# Antibody Fv variants against a RelE/ParE family toxin

The target is a type II toxin-antitoxin system RelE/ParE family toxin from Gammaproteobacteria.

Target sequence: MSSKYKIRKKALMDLEKIWLYTFNHWGVEQADDYVRLITDKFEWLAENPKAGQPRHEIKSGYLSALAGSHLIFYKLTRHQPDIVSVIHQKADISSRVGSPKEKFLP

Starting Fv, with each chain numbered sequentially: VH: QVQLVQSGAEVKKPGSSVKVSCKASGYTFTSYAIHWVRQAPGQGLEWMGIINTLLGFAYYNQRFKGRVTITADESTSTAYMELSSLRSEDTAVYYCARDENPRSYLAYWGQGTLVTVSS VL: DIVMTQTPLSLSVTPGQPASISCRSSQSLLDKIDEENLHWYLQKPGQSPQLLIYKASNRASGVPDRFSGSGSGTDFTLKISRVEAEDVGVYYCMQTVESSYTFGQGTKLEIK

Co-folded model of the target and the binder:
């Protein structure tokens, strides 16, 4: 993993689930390409740490950024992203934290 | 040059496990997935599974689900395949091969490891 | 699983003559970017498999131009324009469009 960002165990487990799902349905090329798309976004966030959308309605200090069909949730420790989770954008984040606004996302 | 060197032949008893190693050299280990393929004596090729060597994610042929574990050690550039609850029909040559991104074709193969399961 | 069926299973050829091996899949091997995920390997006696053709028609590095691949969808062919003694072995097709990946049962080529 790059020293430019941190990745929590939860986020790594999220990536594994994404890879397994994608591999099972579309094969290894798609799975590797898609996970690389997400990890490339981690690298991009390391160079653009404040570019994410503030998500204080979920928790203070949280930011999100879109990669493919998934949202990357992270927080900043000084200038370094700490990748907390990777959740499908259509997942009802509001149900998980009580907000209904995610029902209209693709 | 790209090289995949496997561990030596093994003789095992039914019910035991075997772990075959595949040491990669000549390229960046974490840039390419590793497949495992086996071939029973006088038989065709059977795909066992694949591992993403960067993050350690593996996918297995459903036929082997629960009996095969594929792992990778970046620090030694080595992939491993472990097959448990061995049976006589698991007697085969086991190959590792490098996935050629982006299209899962296999240009580089290990020399093969004969595993013999006998009582 | 995608079933890969090779014909013939055995082939005996006089040196210098052509050879043709068929591979049929139970479903299309065409992927989302219109590439055929069908590959051919040769396993010479006592050796590991070696890649001959990838993505239906592309010769791997170092493979003589007497080897060619063609086909699409579910029907694929490997041709050897002039068989040489070093071509003996077992030829396998492999699909990589859908896990679990599968091989054909093999075609043994012998010299007459």
């Amino acid at each position: 993993m790059s020293s430019k960002y941190k990745i929590r165990k939860k986020a790594l487990m999220d990536l594994e689930k994404i890879w397994l799902y994608t591999f099972n349905h579309w094969g290894v090329e798609q799975a590797d390409d898609y996970v690389r798309l997400i990890t490339d976004k981690f690298e991009w966030l390391a160079e653009n740490p404040k570019a994410g959308q503030p998500r204080h309605e979920i928790k203070s200090g949280y930011l999100s950024a879109l990669a493919g069909s998934h949202l990357i949730f992270y927080k900043l420790t000084r200038h370094q992203p700490d990748i907390v989770s990777v959740i499908h954008q259509k997942a009802d984040i509001s149900s998980r934290v009580g907000s209904p606004k995610e029902k209209f996302l693709p | 040059q790209v090289q995949l060197v496997q561990s030596g032949a093994e003789v095992k008893k039914p019910g035991s496990s075997v772990k075959v190693s595949c040491k990669a050299s000549g390229y960046t280990f974490t840039s390419y997935a590793i497949h495992w393929v086996r071939q029973a004596p006088g038989q065709g090729l059977e795909w066992m599974g694949i591992i993403n060597t960067l993050l350690g994610f593996a996918y297995y042929n459903q036929r082997f689900k629960g009996r095969v574990t594929i792992t990778a050690d970046e620090s030694t550039s080595t992939a491993y395949m472990e097959l448990s609850s061995l049976r006589s029909e698991d007697t085969a040559v086991y190959y590792c091969a490098r996935d050629e991104n982006p299209r899962s074709y296999l240009a580089y193969w290990g020399q093969g490891t004969l595993v013999t399961v006998s009582s | 699983d995608i079933v890969m069926t090779q014909t013939p299973l055995s082939l005996s050829v006089t040196p210098g003559q052509p050879a043709s091996i068929s591979c049929r899949s139970s479903q299309s091997l065409l992927d989302k970017i219109d590439e055929e995920n069908l590959h051919w390997y040769l396993q010479k006696p006592g050796q590991s498999p070696q890649l001959l053709i990838y993505k239906a028609s592309n010769r791997a590095s170092g493979v003589p131009d007497r080897f060619s691949g063609s086909g699409s969808g579910t029907d694929f062919t490997l041709k050897i324009s002039r068989v040489e003694a070093e071509d003996v072995g077992v030829y396998y097709c492999m699909q990589t469009v859908e896990s679990s990946y599968t091989f054909g049962q093999g075609t043994k080529l012998e010299i007459k």

Every structure and every effect on binding here is a computational prediction, not a measurement.

## Heavy-chain F57Y

Heavy-chain F57, in CDR-H2, rests against target L12, L15, E16 and W19, and the first mutant adds a hydroxyl to its ring. In this model, F57Y appears to leave the Fv much worse at binding the target.

The mutant has no reliable pose, so there are no new contacts to inspect. A plausible explanation is that this largely nonpolar stretch of helix has no room for the hydroxyl, or buries it without a partner. The starting design remains the current lead.

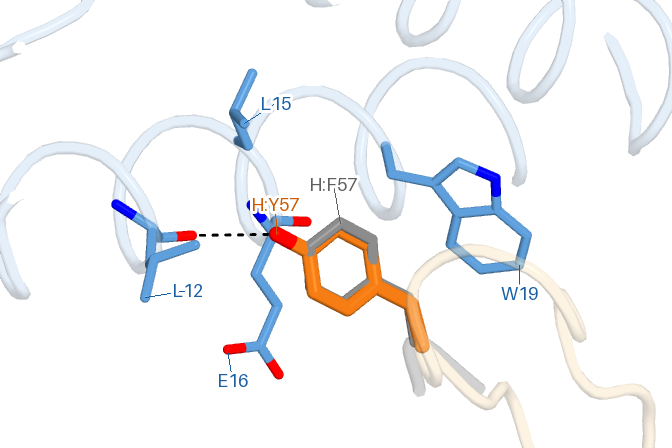
Heavy-chain F57Y, with the old side chain in gray, the new one in orange, and target L12, L15, E16 and W19 in blue. Dashes in these pictures mark polar contacts in a single prediction; the description keeps to bonds found in a majority of the models.

## Heavy-chain Y59D

Also in CDR-H2, heavy-chain Y59 lies against target W19, F23 and N24 and hydrogen bonds to that asparagine. The Y59D change seems to hurt predicted binding badly.

Again the model cannot place the Fv with confidence. Aspartate is short and charged, so it probably fails to cover the two aromatic rings and pays a price for shedding water beside them.

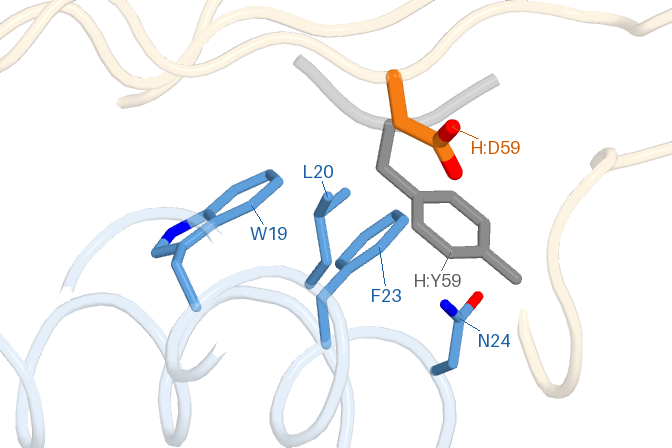
Heavy-chain Y59D beside target W19, L20, F23 and N24.

## Heavy-chain R103E

Heavy-chain R103, in CDR-H3, forms a salt bridge with target E29. Introduce R103E, reversing the charge, and what you get is a steep decline in predicted binding.

No dependable pose emerges. The likely cause is electrostatic, since a glutamate here would repel the same carboxylate that the arginine attracts.

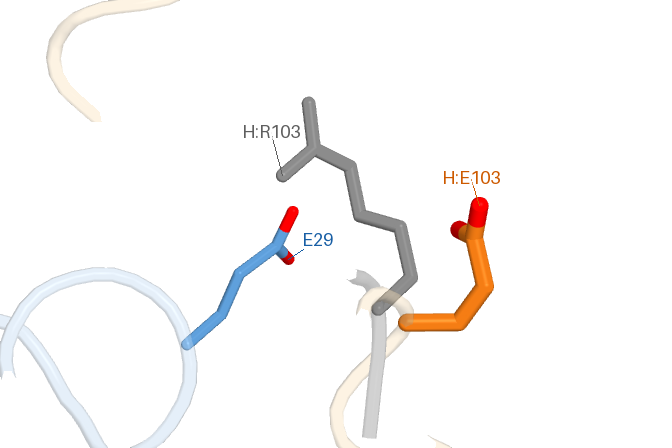
Heavy-chain R103E and target E29.

## Heavy-chain A33L

Heavy-chain A33, in CDR-H1, only grazes target D32. In this model, A33L appears to leave the Fv better at binding the target.

The leucine makes light contact with target W19, V28 and D32, while heavy-chain I50 gives up its packing against target V28. None of the new contacts is substantial, but the larger side chain may fill space that alanine leaves empty. The A33L mutant becomes the current lead.

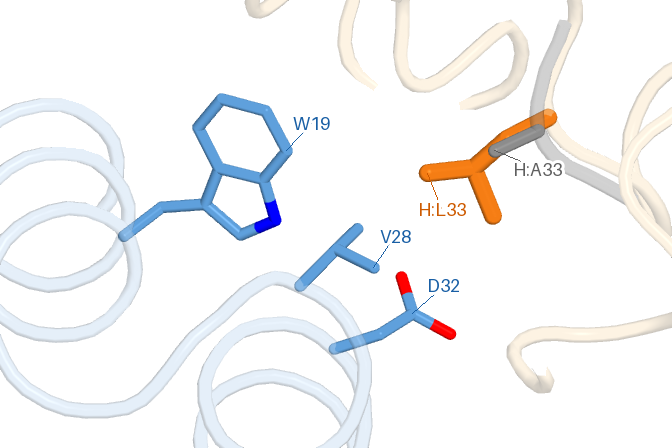
Heavy-chain A33L among target W19, V28 and D32.

## Heavy-chain D99L

Heavy-chain D99, in CDR-H3, has just a glancing contact with target V28. The D99L change seems to hurt predicted binding.

The leucine finds no consistent partner on the target, and contacts shift elsewhere. The backbones of heavy-chain T30 and S31 gain hydrogen bonds to target R36, and heavy-chain I50 returns to target V28. However, heavy-chain N52 stops packing against target W19, and heavy-chain Y59 loses both its packing and its hydrogen bond with target N24. The aspartate may help hold the loops in an arrangement that suits CDR-H2, and the current lead keeps it.

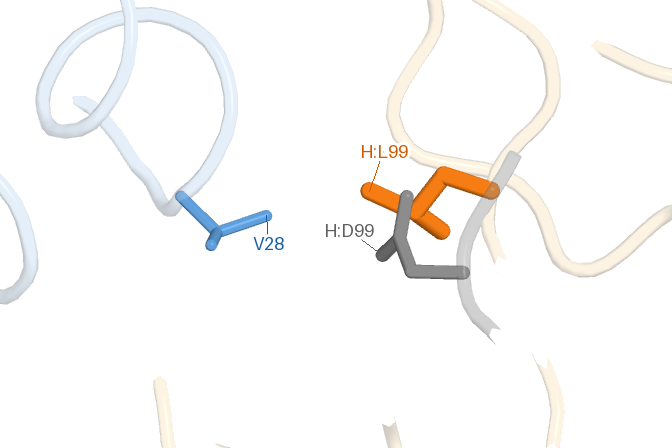
Heavy-chain D99L near target V28.

## Heavy-chain N52D

Heavy-chain N52, in CDR-H2, sits against target W19 and hydrogen bonds to target D32. Introduce N52D and what you get is a sharp drop in computed binding.

The pose is too uncertain to interpret, but the chemistry suggests a reason. Asparagine can donate a hydrogen bond to a carboxylate. Aspartate has nearly the same shape, yet normally cannot donate, and it would put a negative charge right next to target D32.

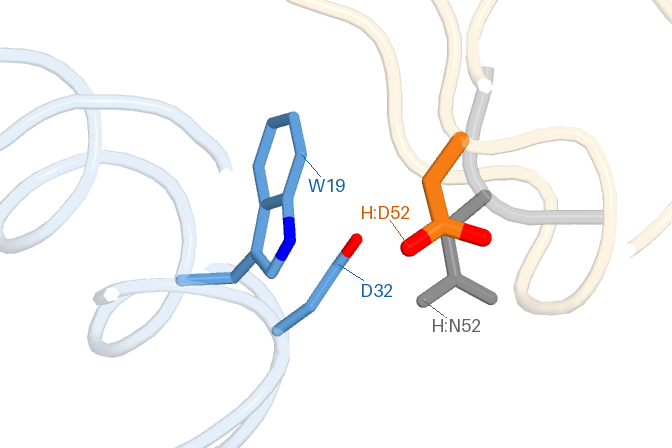
Heavy-chain N52D with target W19 and D32.

## Heavy-chain Y59R

This mutant puts arginine in place of heavy-chain Y59, the ring that covers target W19 and F23 and hydrogen bonds to target N24. In this model, Y59R appears to leave the Fv far worse at binding than the current lead.

The arginine lies along target W19, L20 and F23 and keeps a hydrogen bond to target N24, so local contacts do not explain the loss. The overall pose shifts, though, which suggests that this version of the Fv accommodates arginine at a cost to the wider fit.

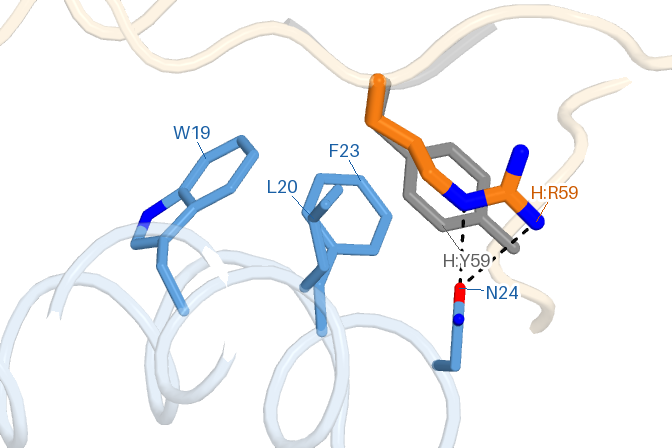
Heavy-chain Y59R alongside target W19, L20, F23 and N24.

## Heavy-chain F57R

Here arginine replaces heavy-chain F57, whose ring meets target L12, L15, E16 and W19. The F57R change seems to do serious harm to modelled binding.

No trustworthy pose results. Arginine could in principle pair with target E16, but the rest of the patch is leucine and tryptophan, which probably suit a nonpolar ring much better than a charged group.

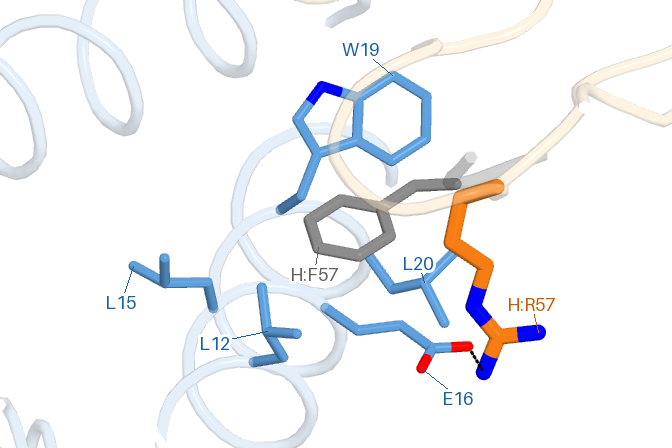
Heavy-chain F57R with target L12, L15, E16, W19 and L20.

## Heavy-chain F57N

Asparagine puts a small, neutral amide where heavy-chain F57 contacts target L12, L15, E16 and W19. Introduce F57N and what you get is a large decline in predicted binding.

This mutant also lacks a convincing pose. Tyrosine, arginine and asparagine differ widely in size, but each brings polar atoms, so the simplest inference is that the site favors a bulky, fully nonpolar side chain.

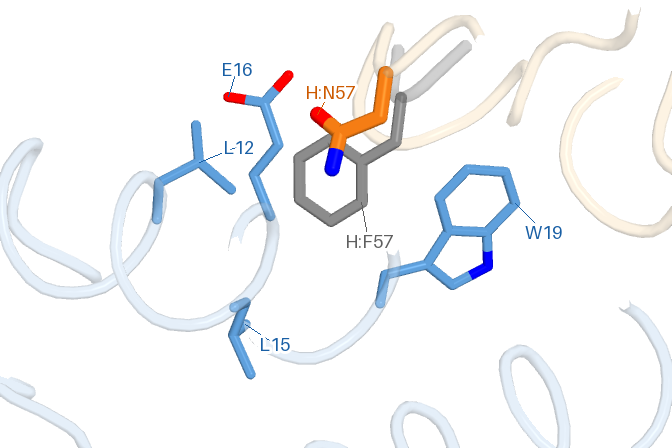
Heavy-chain F57N, laid onto the earlier design's pose, with target L12, L15, E16 and W19.

## Light-chain S99A

Light-chain S99, in CDR-L3, leans on target F23, and alanine removes its hydroxyl. In this model, S99A appears to make the Fv a better binder.

The alanine touches the same target residue, so no new contact accounts for the gain. A methyl group may simply be a better neighbor for a phenyl ring than a hydroxyl that must give up water. The current lead now carries heavy-chain A33L and light-chain S99A.

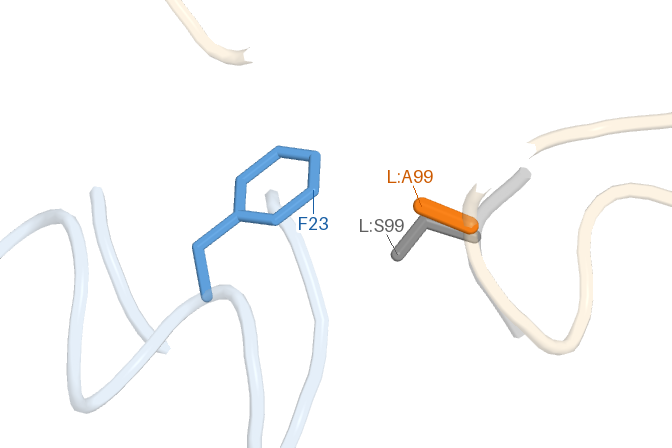
Light-chain S99A next to target F23.

## Heavy-chain L33P

In the current lead, heavy-chain L33 of CDR-H1 presses against target D32. The L33P change seems to hurt a great deal in the prediction.

Proline contacts target V28 instead, as does heavy-chain I50, and that exchange hardly explains so large a loss. Proline has less reach than leucine, restricts the backbone and lacks an amide hydrogen, so it may disturb the shape of CDR-H1. Leucine stays.

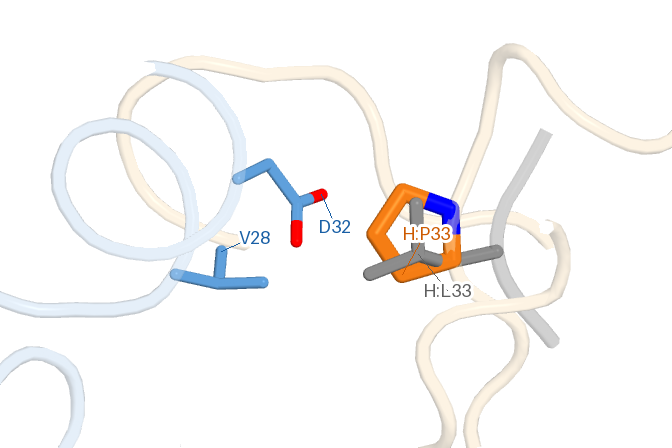
Heavy-chain L33P with target V28 and D32.

## Heavy-chain Y59V

Valine offers a short, branched substitute for heavy-chain Y59, which spans target W19, F23 and N24. Introduce Y59V and what you get is much weaker predicted binding.

The valine still meets target W19 and F23, but the packing and hydrogen bond with target N24 are gone. Heavy-chain L55 also loses the contact it has with target V35 in the current lead. Hydrophobicity alone appears insufficient here, perhaps because the position also needs length and a polar tip.

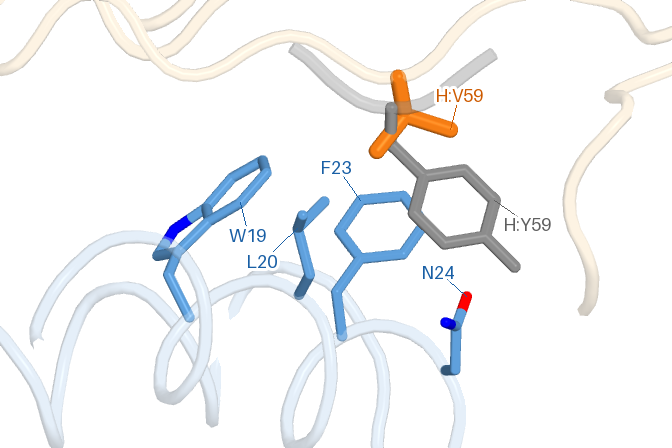
Heavy-chain Y59V facing target W19, L20, F23 and N24.

## Light-chain I33L

Light-chain I33, in CDR-L1, makes no consistent contact with the target. In this model, I33L appears to leave the Fv no better or worse at binding.

The leucine just brushes target E29. Swapping one nonpolar isomer for another at the rim of the interface probably changes too little to matter, and the edit is not carried forward.

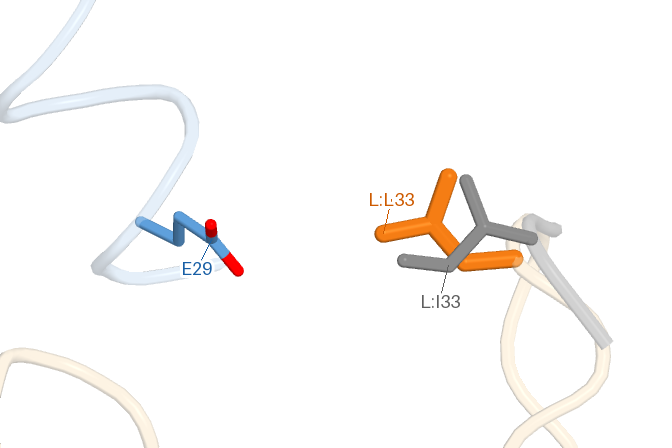
Light-chain I33L near target E29.

## Heavy-chain Y59G

Glycine removes the whole side chain that heavy-chain Y59 lays across target W19, F23 and N24. The Y59G change seems to hurt computed binding severely.

Only faint contact with target W19 and F23 remains, and heavy-chain L55 comes away from target V35. Other residues pick up contacts: heavy-chain W47 with target F23, heavy-chain I50 with target V28, and light-chain Y101 through a hydrogen bond to the backbone of target V28. These apparently cannot replace a long side chain at heavy-chain position 59.

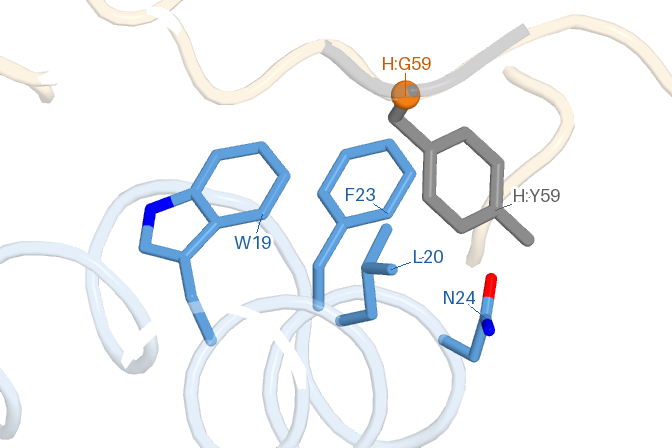
Heavy-chain Y59G with target W19, L20, F23 and N24.

## Heavy-chain E100G

Heavy-chain E100 sits in CDR-H3 without any lasting target contact. Introduce E100G and what you get is a decline in predicted binding.

The glycine has no steady partner either. Heavy-chain R103 gains packing against target E29, while heavy-chain Y105 meets target V28 and hydrogen bonds to target E29. In exchange, heavy-chain L55 and Y59 lose their packing against target V35 and N24, respectively. A more flexible CDR-H3 may settle differently at the expense of CDR-H2. The current lead is unchanged.

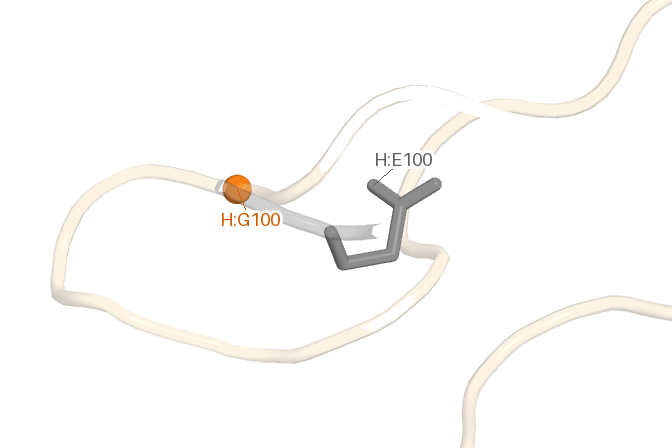
Heavy-chain E100G, with no target residue close enough to be drawn.

## Heavy-chain P102K

Heavy-chain P102, in CDR-H3, rests against target E29. In this model, P102K appears to leave the Fv better at binding the target.

The lysine keeps that contact and extends to target D32, adding both packing and a salt bridge. Heavy-chain L33 also settles against target V28. A positive charge next to heavy-chain R103 plausibly complements this acidic part of the helix, though freeing the backbone from proline could contribute too. The edit joins the current lead.

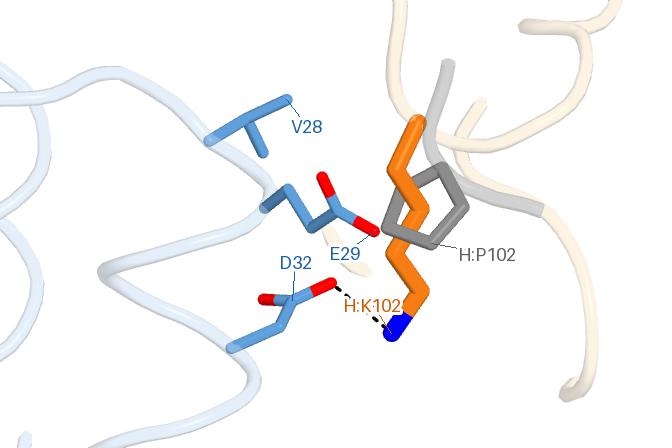
Heavy-chain P102K with target V28, E29 and D32.

## Heavy-chain K102G

Heavy-chain K102 now lies against target E29 and D32, forming a salt bridge with the latter. The K102G change seems to hurt predicted binding.

Glycine only skims target V28 and E29, the salt bridge disappears, and heavy-chain L33 loses its packing against target V28. Since glycine also frees the backbone, the lysine side chain itself probably matters. Lysine is retained.

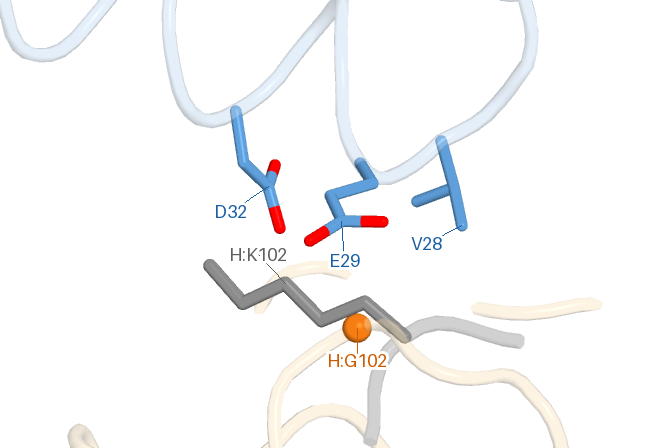
Heavy-chain K102G beside target V28, E29 and D32.

## Heavy-chain Y59R with K102 in place

In the current lead, heavy-chain Y59 contacts target W19, L20, F23 and N24, with a hydrogen bond to the asparagine. Introduce Y59R here and what you get is no real shift in predicted binding.

The arginine again lies along target W19, L20 and F23 and hydrogen bonds to target N24, just as it did when the same edit fared far worse. The Fv has since acquired light-chain S99A and heavy-chain P102K, which may steady the pose, although no mutant separates their roles in this tolerance. Tyrosine stays.

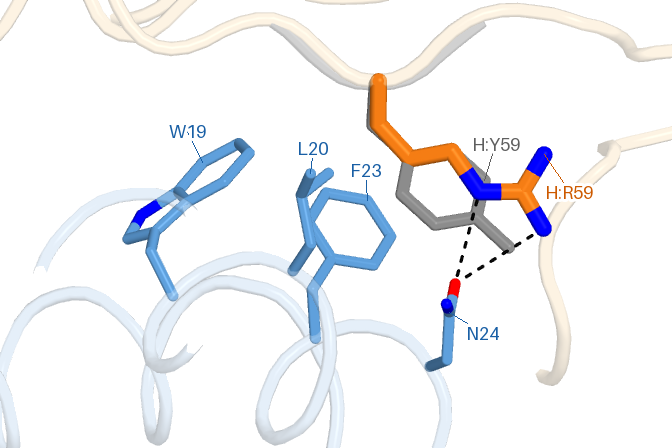
Heavy-chain Y59R with target W19, L20, F23 and N24.

## The best design and what this target wants

The top-ranked design combines heavy-chain A33L/P102K with light-chain S99A. Its interface is modelled with confidence, and it is predicted to bind far better than the start.

Final sequence: VH: QVQLVQSGAEVKKPGSSVKVSCKASGYTFTSYLIHWVRQAPGQGLEWMGIINTLLGFAYYNQRFKGRVTITADESTSTAYMELSSLRSEDTAVYYCARDENKRSYLAYWGQGTLVTVSS VL: DIVMTQTPLSLSVTPGQPASISCRSSQSLLDKIDEENLHWYLQKPGQSPQLLIYKASNRASGVPDRFSGSGSGTDFTLKISRVEAEDVGVYYCMQTVEASYTFGQGTKLEIK

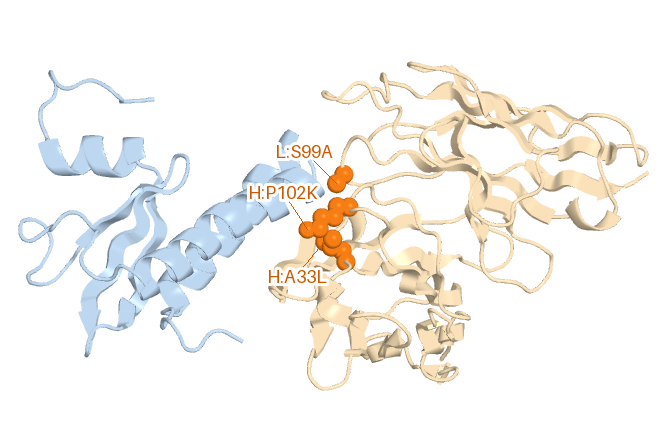
The whole final complex, with the target in pale blue, the Fv in pale orange and the side chains that differ from the start as orange spheres.

The predictions favor a binder whose CDR-H2 covers the largely nonpolar helical surface from target L12 to N24. That means phenylalanine at heavy-chain 57, where even an added hydroxyl is costly. Heavy-chain 59 needs a long side chain that covers target W19 and F23 and hydrogen bonds to target N24. Tyrosine is the dependable choice, with arginine matching it in only one of two backgrounds. Nearby, leucine is favored at heavy-chain 33 against target V28, and alanine at light-chain 99 against target F23. Heavy-chain I50 and L55 add nonpolar contacts with target F23 and V35, though neither is varied here.

Around target E29 and D32, the predictions favor positive charges and hydrogen bond donors: heavy-chain K102, R103 and N52. They disfavor acidic residues facing that pair, polar groups at heavy-chain 57, short side chains at heavy-chain 59 and proline at heavy-chain 33. They also favor keeping heavy-chain D99 and E100, which scarcely meet the target but may support the residues that do.